Side-chain replacements in a nanobody against a DUF930 protein

The target is a DUF930 domain-containing protein from Hyphomicrobiales.

Target sequence: MIALSLLAPSLVPRSFADDARTRASLQRLDLQMRLEQVCDLEAMERIGHETSLYRPDRAKSDVISHPKHLGDILSASGAAFRSGGRWYALSFICKASADHLKVLTFDYRIGDVIPEAKWTDYGLWR

Starting nanobody, numbered sequentially along the chain: QVQLQESGGGLVQPGGSLRLSCAASGTHARLYSSGWYRQAPGKERELVASIDAFGSTKYAESVEGRFTISRDNVKNTLYLQMNSLKPEDTAMYYCRDRIYDSWGQGTQVTVSS

Nothing here is measured in an assay; every structure and every effect on binding is a model's prediction.

1. The first replacement is I99->T in the binder's CDR3, where isoleucine rests against target I73 and makes a backbone hydrogen bond to target K95. The predicted verdict is an impaired binder, so the starting design remains the baseline. The variant cannot be placed reliably on the target. Threonine is smaller and more polar, and probably makes a poorer partner for the nonpolar I73.

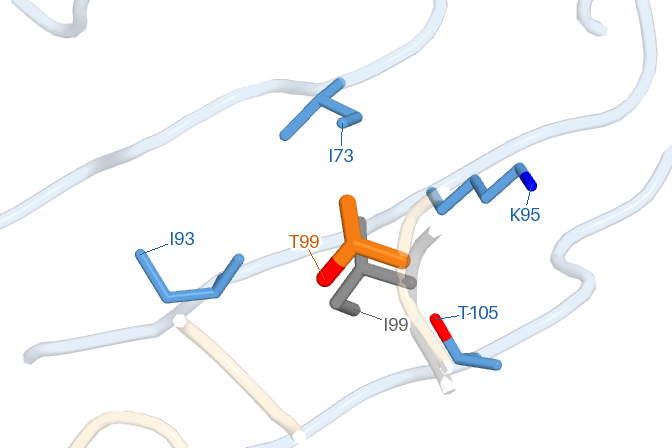
I99->T beside target I73, I93, K95 and T105, with the old side chain gray, the new one orange and target residues blue. Each close-up shows one of several predicted models, with close polar atoms joined by dashes; some don't hold up in repeat predictions, and the text doesn't count them.

2. F54->L changes a CDR2 ring that lies across target S91, F92, I93, D107, Y108 and R109. Benchmarked against the baseline, the variant ranks far lower for predicted binding and is dropped. No dependable pose emerges. Leucine is still hydrophobic, which suggests that these target strands need the broad, flat face of a ring.

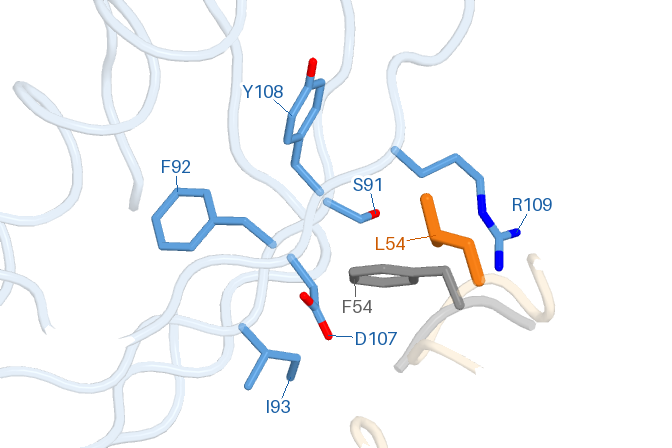
F54->L laid onto the baseline pose, with target S91 to I93 and D107 to R109.

3. Y100->K replaces a CDR3 tyrosine that touches target I73. The prediction is a worse binder, and tyrosine stays. The variant's position is uncertain, but a positive charge may be unwelcome near the target's nonpolar I73 and positive K95.

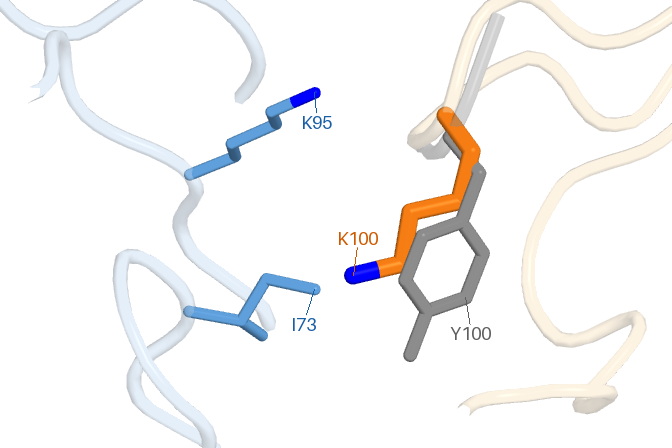
Y100->K laid onto the baseline pose, near target I73 and K95.

4. Y32->W and I99->Y come together. In CDR1, Y32 touches only target I93, while I99 meets target I73 and K95. According to the prediction, this variant binds far better, and it becomes the baseline. W32 spreads over target L70, I73, S75 and I93. Y99 keeps the backbone bond to K95, lies against target I73, I93, C94, K95, T105 and D107, and hydrogen-bonds to the backbones of I93 and D107 and to the D107 side chain. Binder R98 gains contact with T105 and a salt bridge to D107, while binder A53 leaves D107 and Y100 leaves I73. The larger aromatics probably cover the exposed strands more fully, although this variant cannot apportion the credit.

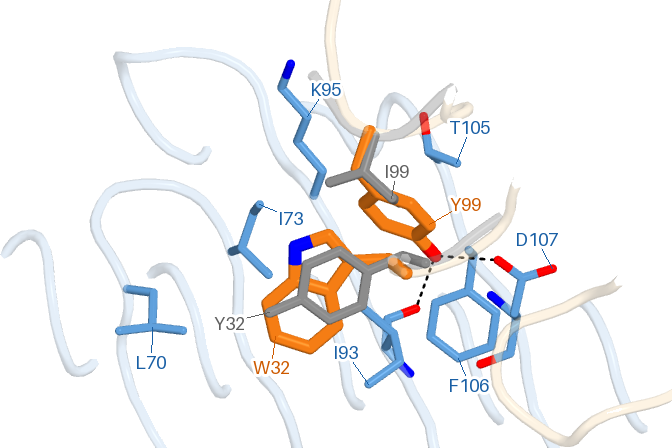
Y32->W and I99->Y among target L70, I73, I93, K95, T105 and D107.

5. S33->G and Y99->D alter a serine that grazes target D107 and the tyrosine that reaches from target I73 to D107. The computed verdict is a severely impaired binder, and neither is kept. G33 makes no lasting contact. D99 hydrogen-bonds to target K95 and T105 but loses all the ring's packing. That loss, with an acid placed near D107, is a plausible cause, though glycine may contribute.

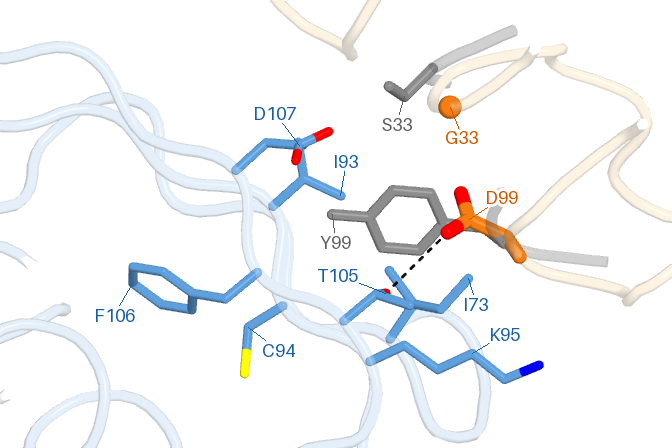
S33->G and Y99->D with target I73, I93, K95, T105 and D107.

6. Y99->W enlarges the ring that hydrogen-bonds to target I93 and D107. Against the baseline, the variant ranks far lower for predicted binding and is discarded. Tryptophan retains most neighbors but loses those bonds, while binder W32 parts from target S75 and binder R98 from target T105. The double ring seems too bulky to fit without disturbing nearby contacts.

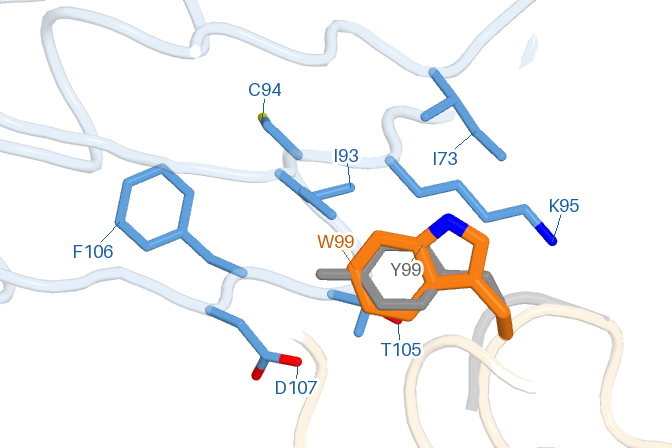
Y99->W with target I73, I93, K95, T105 and D107.

7. A53->L is paired with Y99->D. The alanine only brushes target I93, whereas the tyrosine contacts I93 and much of the surrounding surface. The result is a far worse predicted binder, and the baseline stands. There is no trustworthy pose. Aspartate at 99 is again a suspect, but the effect of leucine cannot be separated from it.

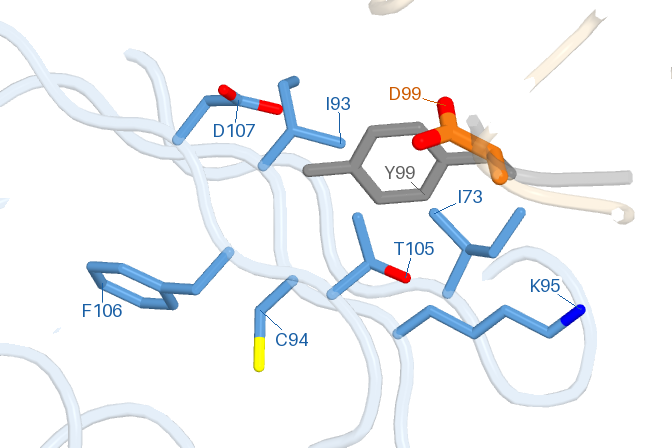
Y99->D laid onto the baseline pose, near target I73, I93, K95 and D107.

8. Y99->F removes only the hydroxyl, the group that bonds to target I93 and D107. According to the model, the variant binds about as well as the baseline, which keeps Y99. Phenylalanine still lies against target I73, I93, C94, K95 and T105, and binder A53 regains its backbone bond to D107. The ring's fit appears to matter more than the hydroxyl, although the restored bond may offer some compensation.

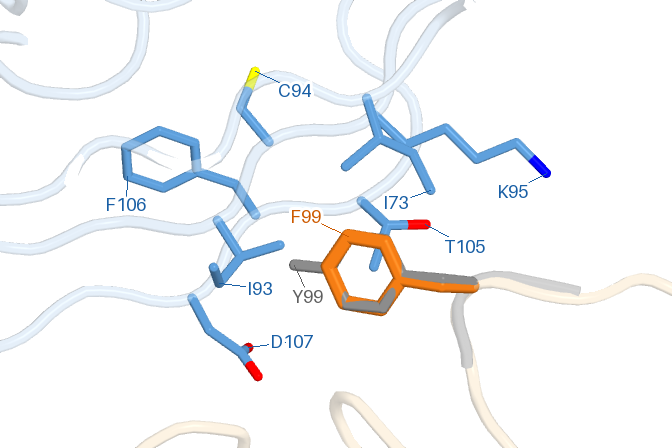
Y99->F with target I73, I93, C94, K95, T105 and D107.

9. R98->H accompanies Y99->F, changing the arginine that touches target T105 and pairs with target D107, as well as the tyrosine bonded to D107. The predicted verdict is an impaired binder, and both are set aside. H98 scarcely reaches T105, F99 retains the ring contacts, and binder W32 loses target S75. Since Y99->F alone is neutral, the cost probably comes from histidine or from the combination.

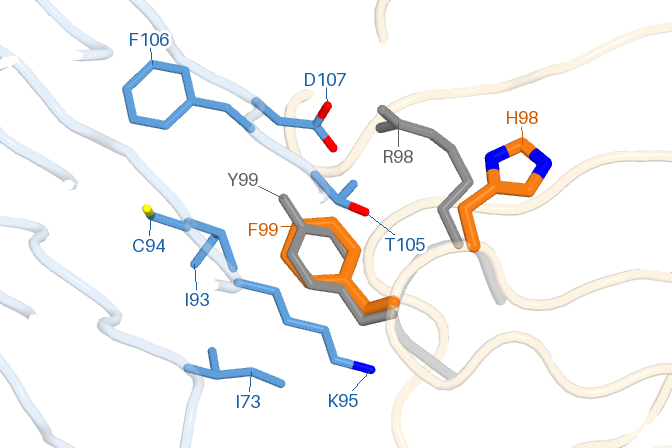
R98->H and Y99->F with target I73, I93, K95, T105 and D107.

10. F54->Q puts an amide in place of the ring covering target S91, F92 and D107 to R109. Compared with the baseline, the variant ranks far lower for predicted binding and is rejected. The model finds no convincing arrangement. A flexible, polar side chain presumably cannot supply the same flat packing surface.

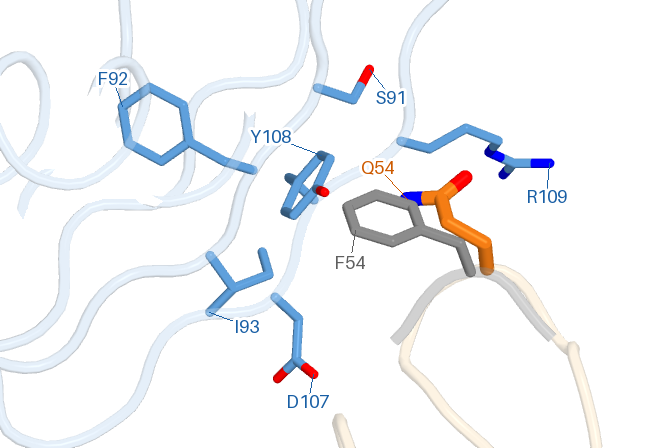
F54->Q laid onto the baseline pose, with target S91 to I93 and D107 to R109.

11. R98->N shortens and neutralizes the residue that contacts target T105 and forms the salt bridge to target D107. Essentially no change in binding is predicted, and R98 stays. Asparagine loses the bridge and only skims T105. The bridge thus seems dispensable, perhaps because pairing charges at a surface barely repays the cost of removing their water.

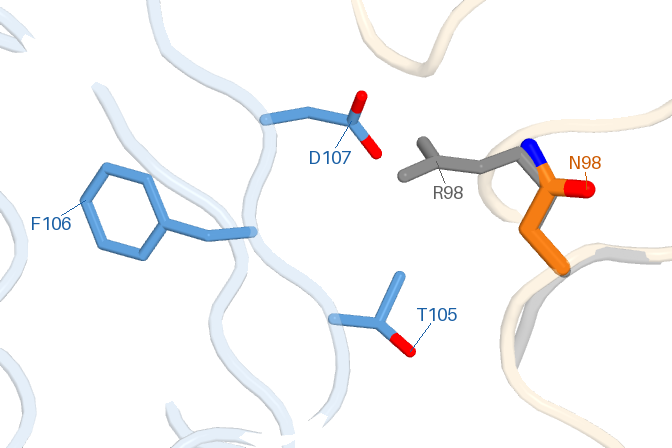
R98->N beside target T105, F106 and D107.

12. Y99->Q exchanges the ring lying on target I73, I93 and their neighbors for an amide. By the prediction, the variant binds far worse than the baseline, so Y99 remains. Its pose is unresolved. Glutamine can form hydrogen bonds, but that ability apparently cannot replace the ring's packing.

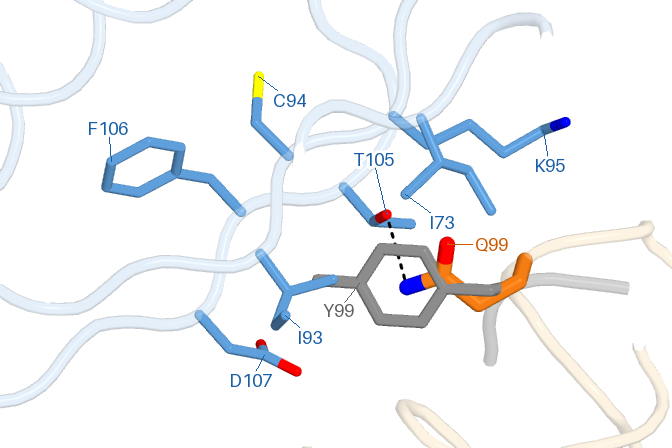
Y99->Q with target I73, I93, K95, T105 and D107.

13. F54->M places a flexible, nonpolar chain where the ring meets target S91, F92 and D107 to R109. The modelled verdict is a greatly impaired binder, and it is not kept. No reliable placement is found. As with leucine, hydrophobic character alone appears insufficient here.

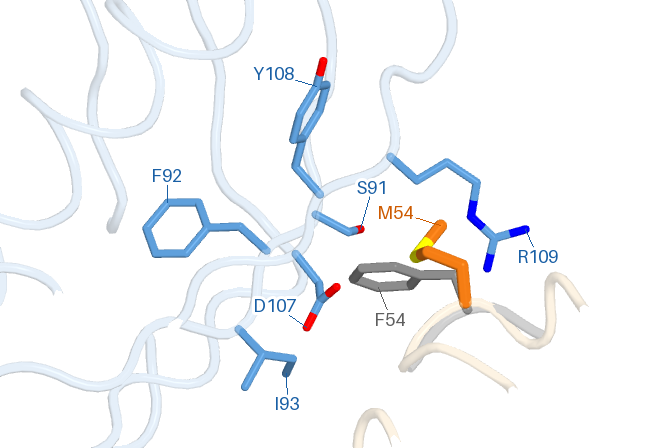
F54->M laid onto the baseline pose, with target S91 to I93 and D107 to R109.

14. F54->H and Y99->F change two rings, the first lying by target S91 and Y108, the second by target I73 and I93. Benchmarked against the baseline, the pair ranks far lower for predicted binding and is dropped. The pose is uncertain. Because Y99->F is tolerated alone, histidine is the likelier cause: it is aromatic, but smaller and more polar than phenylalanine.

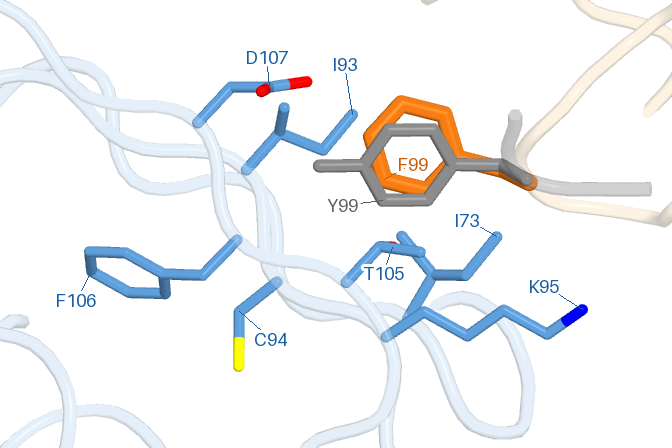
Y99->F with target I73, I93, K95, T105 and D107.

15. Y100->I replaces a tyrosine that no longer has any persistent contact with the target. The prediction is a better binder, and I100 joins W32 and Y99 in the baseline. Isoleucine makes no lasting contact either, and binder F54 loses touch with target F92. The contacts do not explain the gain.

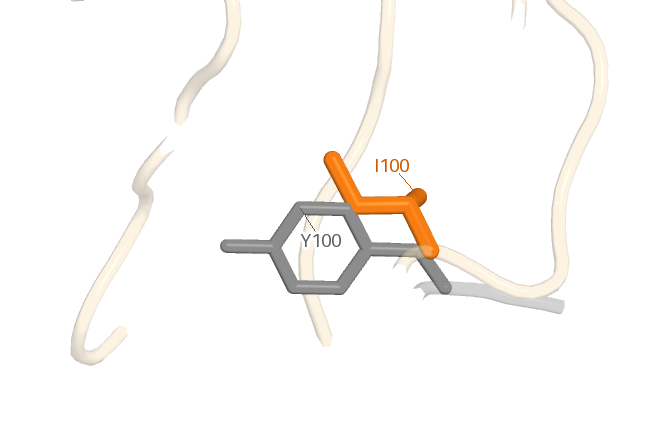
Y100->I, with no target residue close enough to be drawn.

16. Y99->I restores the starting residue in place of the ring that touches target I73, I93, K95, T105 and D107. According to the prediction, the variant binds far worse than the baseline, and tyrosine is retained. I99 reaches only I73 and K95, binder W32 loses target I73 and S75, and binder D52 sits near the like charge of D107. A new bond from binder S33 to D107 evidently does not compensate. The reversal indicates that Y99 matters in its own right, perhaps partly by helping to seat W32.

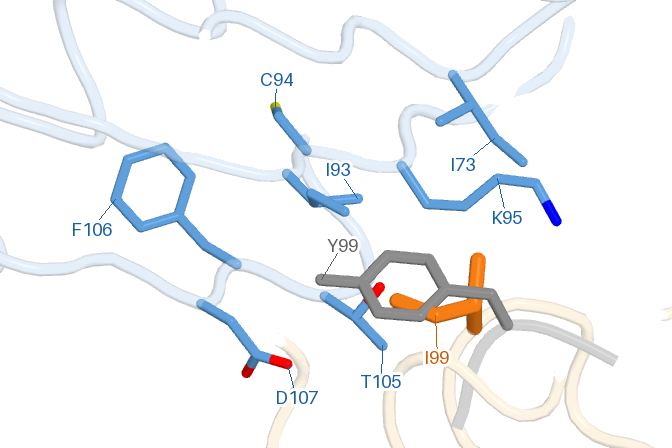
Y99->I with target I73, I93, K95, T105 and D107.

17. F54->W enlarges the ring resting on target S91, D107, Y108 and R109. The predicted verdict is an improved binder, and it becomes the baseline. Tryptophan touches the same residues, so no new partner accounts for the gain. Its wider face may cover them more completely, which would agree with the poor showing of leucine, glutamine, methionine and histidine.

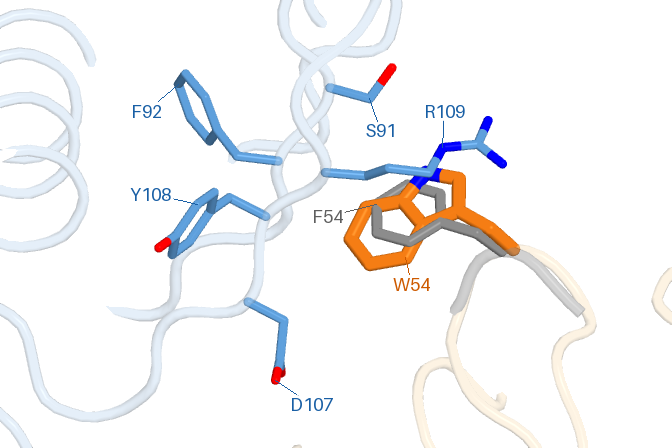
F54->W, with the previous binder laid onto the new pose, beside target S91, F92, D107, Y108 and R109.

The best design overall carries Y32->W, F54->W, I99->Y and Y100->I, and is predicted to bind far better than the starting nanobody, with a confidently modelled interface.

Final sequence: QVQLQESGGGLVQPGGSLRLSCAASGTHARLWSSGWYRQAPGKERELVASIDAWGSTKYAESVEGRFTISRDNVKNTLYLQMNSLKPEDTAMYYCRDRYIDSWGQGTQVTVSS

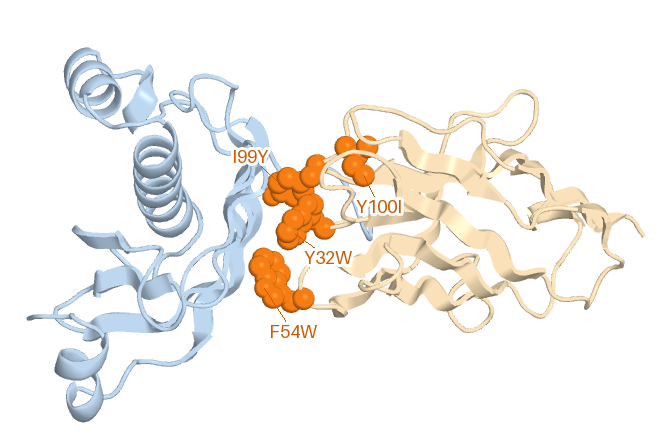
The final complex, with the target pale blue, the binder pale orange and the side chains that differ from the start as orange spheres.

The predictions favor aromatic side chains from all three CDRs laid across the target's strands. Binder position 99 calls for a six-membered ring, tyrosine or phenylalanine, against target I73, I93, K95 and T105. Position 54 calls for a broad, largely nonpolar ring over target S91 and D107 to R109, with tryptophan ahead of phenylalanine. Tryptophan at 32 covers target L70, I73, S75 and I93, although its contribution is never isolated.

Around this core, binder position 98 accepts asparagine as readily as arginine, and position 100 favors isoleucine over tyrosine for reasons the contacts leave open. Binder H28 touches target L70 and binder D101 forms a salt bridge with target K95, but neither is tested. The predictions argue against aliphatic or polar residues in place of the rings at 54 and 99, against tryptophan at 99, and, in the settings tried, against histidine at 98 and lysine at 100.